# Substitutions in a nanobody directed at a NarL/FixJ response regulator

The target, a DNA-binding NarL/FixJ family response regulator from Nocardioides: MATATIPAQPIQLTRTPEPATVPGRREVKLTPREADVLTLLAMGRSNAEIAEELFVSICTVKSHVRRLLTKMNRRDRLQLVVTAYTSGFMGERAVAPRPQHACHCAA

The starting nanobody, numbered sequentially along its chain: QVQLQESGGGLVQPGGSLRLSCAASGSDFIFHRMGWYRQAPGKQRELVAAIYLFGSTNYADSVKGRFTISRDNAKNTVYLQMNSLKPEDTAVYYCTARDLYTRRTYWGQGTQVTVSS

Predicted complex (target, then binder):
């Protein structure tokens, strides 16, 4: 008997206190600090780099990452990043471009 | 490129208030950490306040409870409300925008704040 693979529950992430309402999606509200951490995660920053950018300790960043995993019902950091892009949290221009205009085209 | 225009500086008596404004243009404001630094004569430039896109903030201990940073993303503007001003707050205040993708920091030209009786 084949078991059906259950896809990750679609979620809608709110960047601000004013959530967008989309029928049929589970809403996940992020605090301002959690939203900042998720943004930097999605940009490829390490916990140390996030701590530096937010003027907080690495321990504080780790706590926020743990909360994000729980709130978004995700198992690891990569899944957080994927969700940030697929949910639209990062927006259109948030597709993580390579460093600005450094086109290293292996043609 | 981000262009930053500060305004609202001036002379004020101790205990008074000022509101600094910084209008940003030329780039996507949404992915910038905004902030205010200050530099008094003969001293190193120091962080006063920082605000992220989603409203989280950090303040220097010397200004906590007296200064409030805020941002209006629709106007691409960041503000610093300075209350209970002291002579020690006298400095040139610089608006900053840090591009979180490139980690490049842009600086305004600065606005003078003088607290004197």
């Amino acid at each position: 008997m084949a078991t059906a693979t259950i896809p990750a529950q679609p979620i809608q992430l709110t960047r601000t206190p004013e959530p967008a309402t989309v029928p049929g999606r589970r809403e996940v509200k992020l605090t301002p600090r959690e939203a900042d951490v998720l943004t930097l995660l999605a940009m490829g920053r390490s916990n140390a780099e996030i701590a530096e950018e937010l003027f907080v300790s690495i321990c504080t960043v780790k706590s926020h990452v743990r909360r994000l995993l729980t709130k978004m019902n995700r198992r690891d950091r990569l899944q957080l990043v994927v969700t940030a892009y697929t949910s639209g949290f990062m927006g259109e221009r948030a597709v993580a471009p390579r460093p600005q205009h450094a086109c290293h085209c292996a043609a | 490129q981000v262009q930053l225009q500060e305004s609202g500086g001036g002379l004020v008596q101790p205990g008074g208030s000022l509101r600094l404004s910084c209008a940003a243009s030329g780039s996507d404001f949404i992915f910038h950490r905004m902030g205010w630094y200050r530099q008094a004569p003969g001293k190193q430039r120091e962080l006063v306040a920082a605000i992220y896109l989603f409203g989280s903030t950090n303040y220097a201990d010397s200004v906590k409870g007296r200064f409030t940073i805020s941002r209006d993303n629709a106007k691409n503007t960041v503000y610093l409300q300075m209350n209970s001003l002291k002579p020690e707050d006298t400095a040139v205040y610089y608006c900053t925008a840090r591009d979180l993708y490139t980690r490049r920091t842009y600086w305004g030209q600065g606005t003078q704040v003088t607290v004197s009786s």

The site is a largely helical surface of the target, where acidic D36, E49 and E53 lie among hydrophobic L40, M43 and L54. Target loops add R15, R45, F55, F89 and R93. All structures and binding changes described here are computed, and none is measured.

## Round 1: I30E

Binder I30, in CDR1, only grazes target R93. Placing I30E in the starting design leaves predicted binding about where it was. The glutamate finds no lasting partner, which suggests that this position is too peripheral to exploit the arginine's charge. The substitution is not kept.

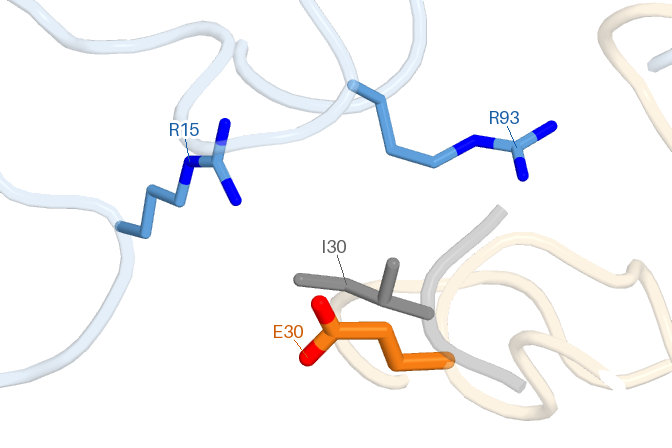
I30E near target R15 and R93, with the old side chain gray, the new one orange and target residues blue. Dashes in these pictures mark polar contacts in a single prediction; some don't hold up in repeat predictions, and the text doesn't count them.

## Round 2: R98Y

Binder R98, in CDR3, forms a salt bridge with target E53. In the R98Y variant, predicted recognition is essentially intact. Tyrosine packs on E53 and hydrogen-bonds to it, perhaps compensating for the lost charge, although binder R33 also loses its bridge to that glutamate. Arginine is retained.

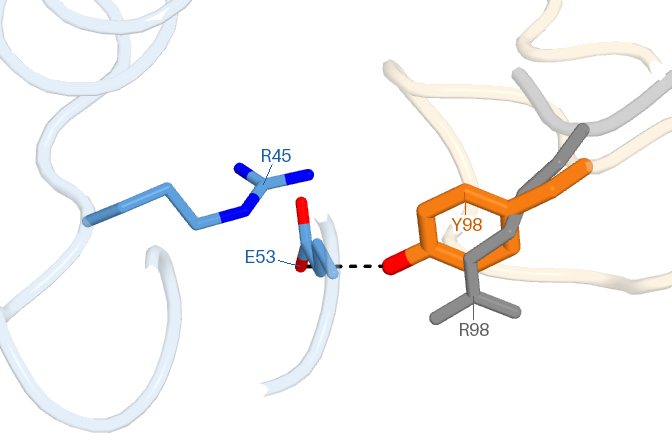
R98Y with target R45 and E53.

## Round 3: Y101F

In CDR3, binder Y101 rests on target M43 and hydrogen-bonds to target R45 and the backbone of target A94. The predicted affinity of Y101F comes out behind the starting design. The variant cannot be placed with confidence, so removal of the hydroxyl that presumably reaches A94 is only a tentative explanation. Tyrosine stays.

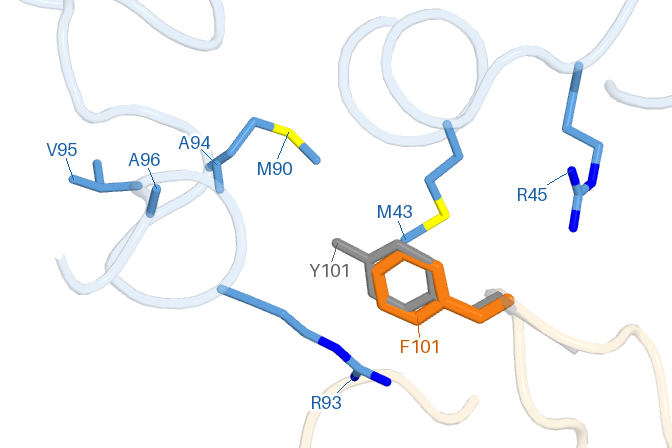
Y101F with target M43, R45 and A94.

## Round 4: N58V

Binder N58, in CDR2, lies against target F55. N58V makes little difference to modelled binding. Valine meets the same ring, so the amide appears dispensable, but the substitution is not adopted.

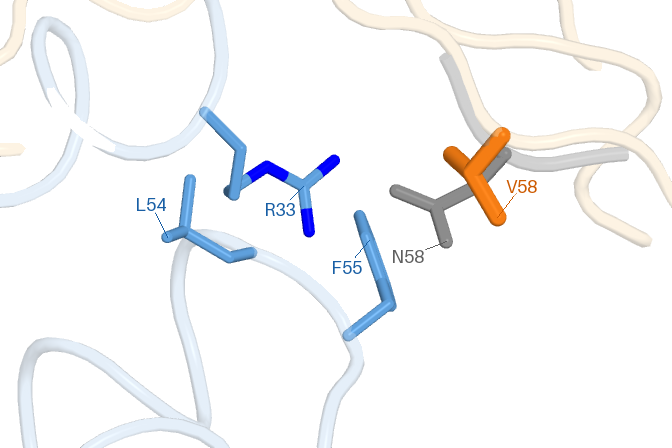
N58V with target L54 and F55.

## Round 5: Y52I and N58Y

Both positions lie in CDR2. Binder Y52 packs on target D36, E53 and L54 and hydrogen-bonds to the backbone of the last two, while binder N58 touches target F55. With both substitutions, predicted recognition is far better, and this becomes the best design so far.

I52 keeps the D36 and L54 packing without the hydrogen bonds, and Y58 lies on F55. The backbones of binder L53 and F54 now bond to target D36, and L53 reaches target T39. A smaller residue at 52 may let the loop settle, and an aromatic pairing may help at 58, but this round cannot separate the two.

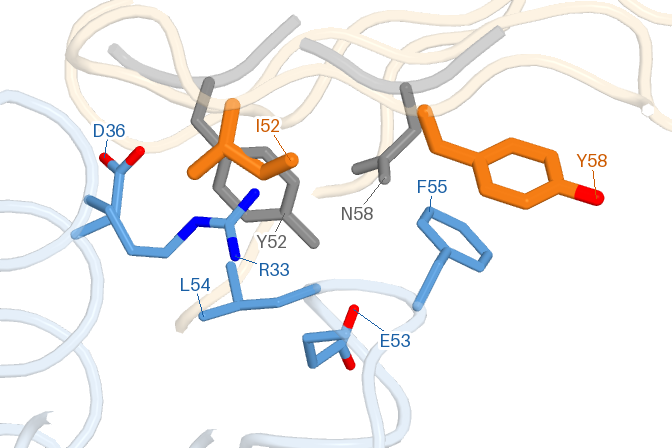
Y52I and N58Y with target D36, E53, L54 and F55.

## Round 6: R103W

Binder R103, in CDR3, bridges to target E49 while lying near the like charge of target R45. Against the best design so far, the predicted affinity of R103W falls far behind. Tryptophan packs on both residues but forms no salt bridge, and binder L53 loses its bond to target D36. Attraction to E49 seems to outweigh repulsion from R45, and arginine stays.

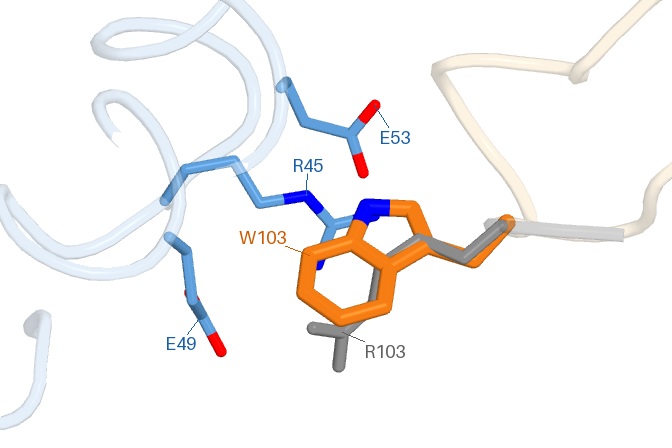
R103W with target R45, E49 and E53.

## Round 7: I30F and S56K

Binder I30 now packs on target R93, and binder S56, in CDR2, touches target R33 and hydrogen-bonds to target D36. Together, the substitutions leave predicted binding roughly unchanged. F30 keeps the R93 contact. K56 packs on target P32 and R33, but gives up the D36 bonds and brings like charges together. The contacts do not explain why this is tolerated, and neither change is kept.

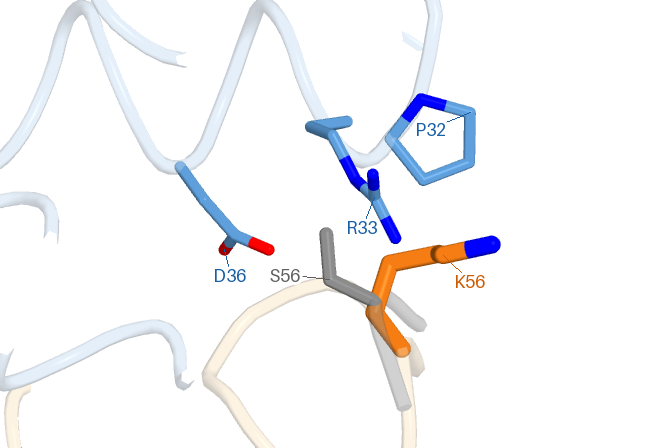
S56K with target P32, R33 and D36.

## Round 8: L100T

In CDR3, binder L100 packs on target L40, M43 and E53, and its backbone bonds to target R45. Modelled recognition is poorer in the L100T variant. Threonine keeps these contacts except E53, while binder L53 leaves target T39. A shorter, more polar side chain probably covers this hydrophobic patch less well, so leucine remains.

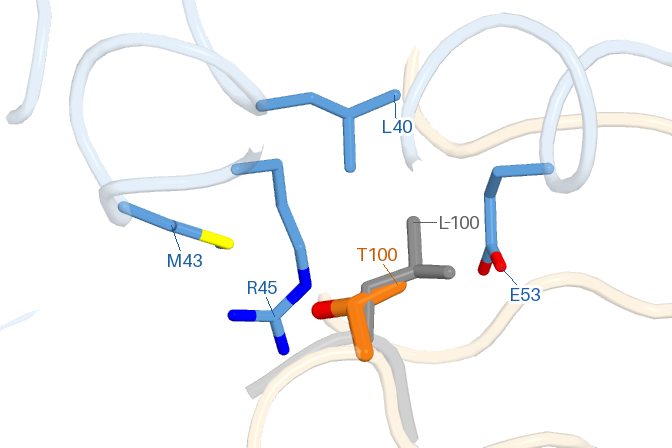
L100T with target L40, M43, R45 and E53.

## Round 9: R103G

This substitution removes the binder side chain that pairs with target E49 beside target R45. The predicted affinity comes out behind the best design so far. Glycine scarcely reaches R45, and the salt bridge is gone. Since a tiny residue also falls short, tryptophan's bulk is unlikely to be the whole explanation for round 6. R103G is discarded.

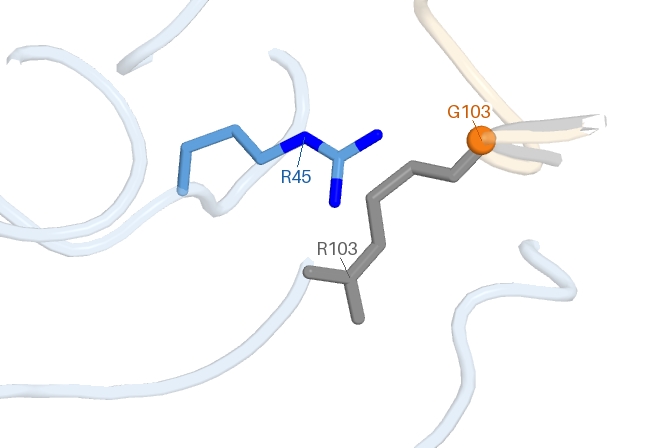
R103G near target R45, with the old binder laid onto the new pose.

## Round 10: R103K

Lysine now replaces the binder arginine that bridges to target E49. R103K leaves predicted binding about where it was. Lysine preserves the bridge and packs on target R45. The three variants together point to positive charge as the useful property here. The design keeps arginine.

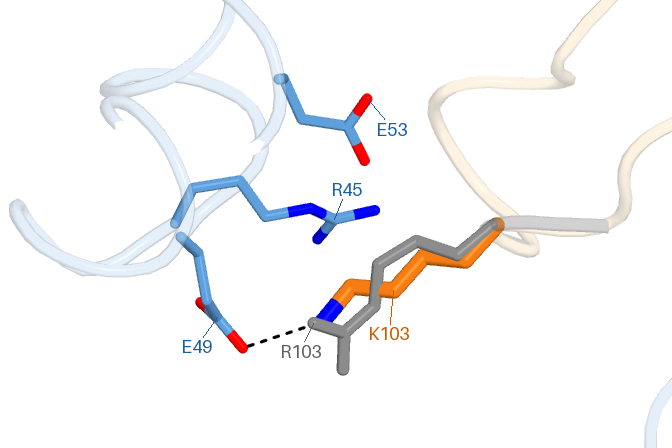
R103K with target R45, E49 and E53, with the old binder laid onto the new pose.

## Round 11: F31Y and L100W

Binder F31, in CDR1, packs on target T39, M43 and R93, and binder L100 on target L40, M43 and E53. Predicted recognition is poorer in the double variant, which is set aside.

The nanobody shifts on the target. W100 still covers L40 and M43, but Y31 merely brushes target A96. Binder R33 and R98 gain contacts with target E52, while binder I52 loses target D36 and L54. Added bulk may displace CDR2, though neither substitution can be singled out.

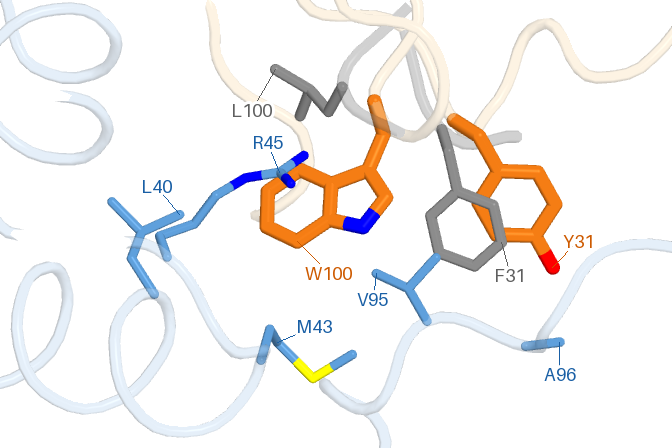
L100W and F31Y with target L40, M43, R45 and A96, with the old binder laid onto the new pose.

## Round 12: G55A

Binder G55, in CDR2, makes only glancing contact with target P32 and D36. The modelled affinity of G55A comes out behind the best design so far. Alanine packs on P32 and its backbone bonds to D36, but binder I52 loses its packing on D36 and binder L53 its hydrogen bond there. Even a methyl group seems to rearrange this turn, and glycine is retained.

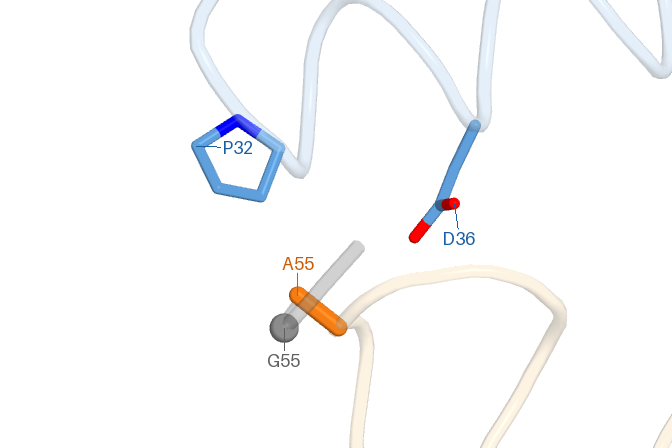
G55A with target P32 and D36.

## Round 13: G55L and Y101D

Binder G55 lies close to target P32 and D36, while binder Y101 packs on target M43 and bonds through its backbone to target R45. The pair shifts predicted binding sharply for the worse and is dropped. L55 makes only faint contacts, D101 keeps both of the tyrosine's, and binder L53 loses its bond to D36. A strained turn or a charge beside the methionine could be responsible.

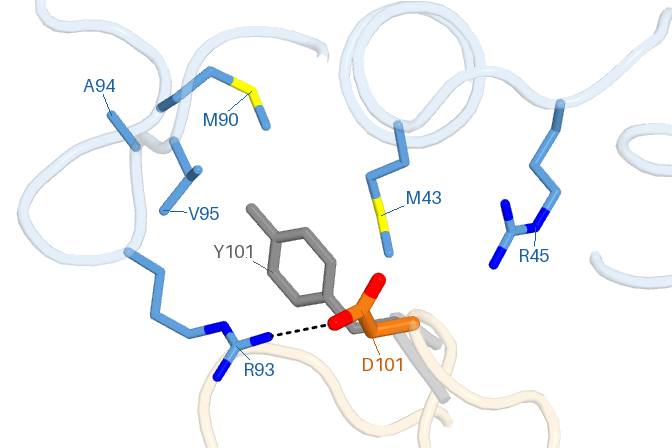
Y101D with target M43, R45 and A94.

## Round 14: F54H

Binder F54, in CDR2, sits among target R15, P32, A35, D36 and F89, its backbone bonded to D36. Predicted recognition is better in the F54H variant, which becomes the best design so far. Histidine keeps most of the packing and adds hydrogen bonds to target R15 and T39. A polar ring appears to suit this partly polar pocket.

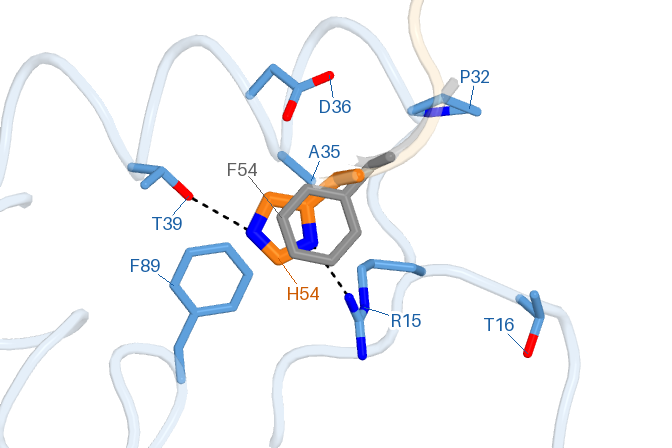
F54H with target R15, A35, D36, T39 and F89.

## Round 15: I52Y

Binder I52 packs on target D36 and L54, and this substitution restores the starting residue. Its predicted affinity falls far behind the best design so far. Tyrosine regains packing on target E53 and a bond to its backbone, while binder A50 loses target F55. Added contacts may not repay the cost of fitting a large ring. The result supports a role for Y52I in round 5, and isoleucine stays.

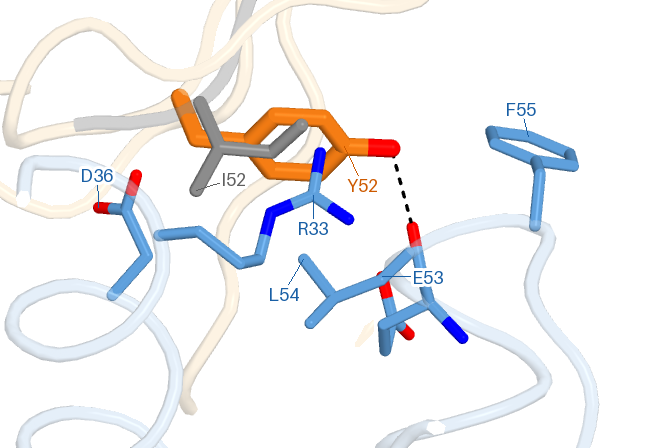
I52Y with target D36, E53, L54 and F55.

## Round 16: I52H

Histidine now replaces the binder isoleucine lying on target D36 and L54. I52H shifts predicted binding favorably and joins the best design so far. It keeps both contacts and bonds to the backbone of target E53, plausibly supplying tyrosine's hydrogen bond with less bulk. Binder H32 also gains target L40 and E53, as binder L100 trades them for target T39.

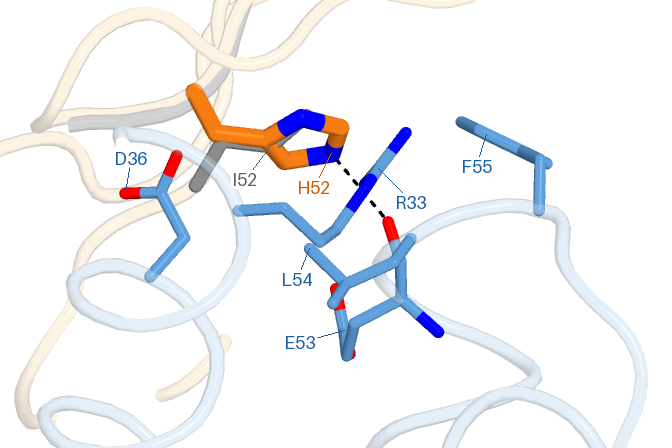
I52H with target D36, E53 and L54.

## Round 17: H52Y and G55Y

Binder H52 contacts target D36, L54 and the E53 backbone, and the backbone of binder G55 now bonds to D36. Modelled recognition is far poorer with both tyrosines, and neither is kept. Y52 retains histidine's contacts, Y55 packs on target R15 without the D36 bond, and binder H32 loses target L40 and E53. Crowding fits earlier results at both positions, though their shares are unknown.

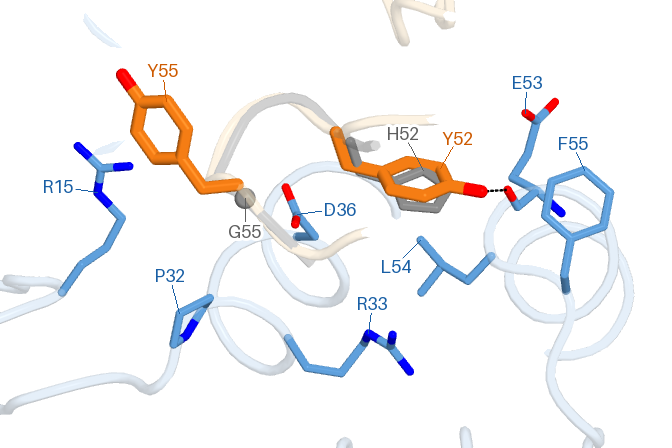
H52Y and G55Y with target R15, D36, E53, L54 and F55.

## Round 18: H32F

Binder H32, in CDR1, packs on target L40 and E53. The predicted affinity of H32F comes out behind the best design so far. Phenylalanine holds no steady contact, and binder L100 leaves target T39, although binder F31 gains packing. The smaller, polar ring probably fits better beside the glutamate, and histidine stays.

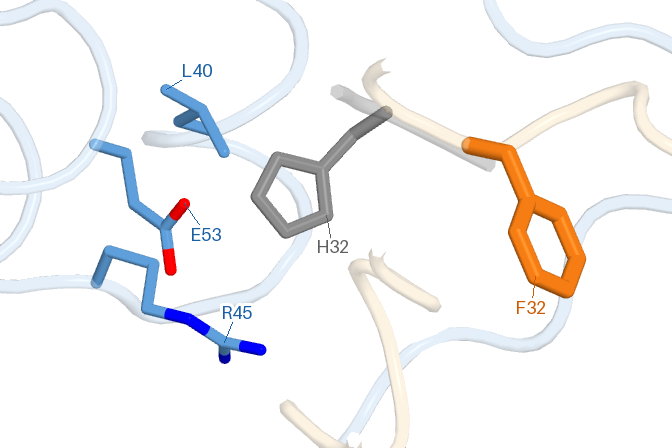
H32F with target L40, R45 and E53.

## The resulting design

The best design overall comes from round 16 and differs from the start by Y52H, F54H and N58Y. Its interface is confidently modelled, and it is predicted to bind far better than the starting nanobody.

Its sequence: QVQLQESGGGLVQPGGSLRLSCAASGSDFIFHRMGWYRQAPGKQRELVAAIHLHGSTYYADSVKGRFTISRDNAKNTVYLQMNSLKPEDTAVYYCTARDLYTRRTYWGQGTQVTVSS

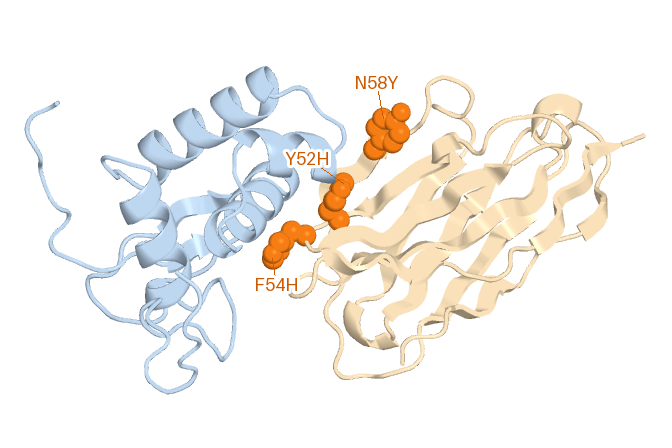
The final complex, with the target pale blue, the binder pale orange and side chains that differ from the start as orange spheres.

## What the target asks of a binder

The predictions favor a compact CDR2 whose backbone, from 53 to 56, hydrogen-bonds to target D36. Small polar rings do best at binder 52, reaching the target E53 backbone, and at binder 54, reaching target R15 and T39. Glycine is preferred at 55. Binder L47, A50 and Y58 cover target F55, although the tyrosine's own contribution is never isolated.

Elsewhere, the predictions favor histidine at binder 32, leucine at 100 and, less certainly, tyrosine at 101, around target L40 and M43. Binder 103 needs a positive charge for target E49. Binder R33 and R98 pair with target E53, though 98 tolerates tyrosine, and position 30 appears permissive. The changes to avoid are tyrosine at 52, a side chain at 55, phenylalanine at 32, threonine at 100 and loss of charge at 103.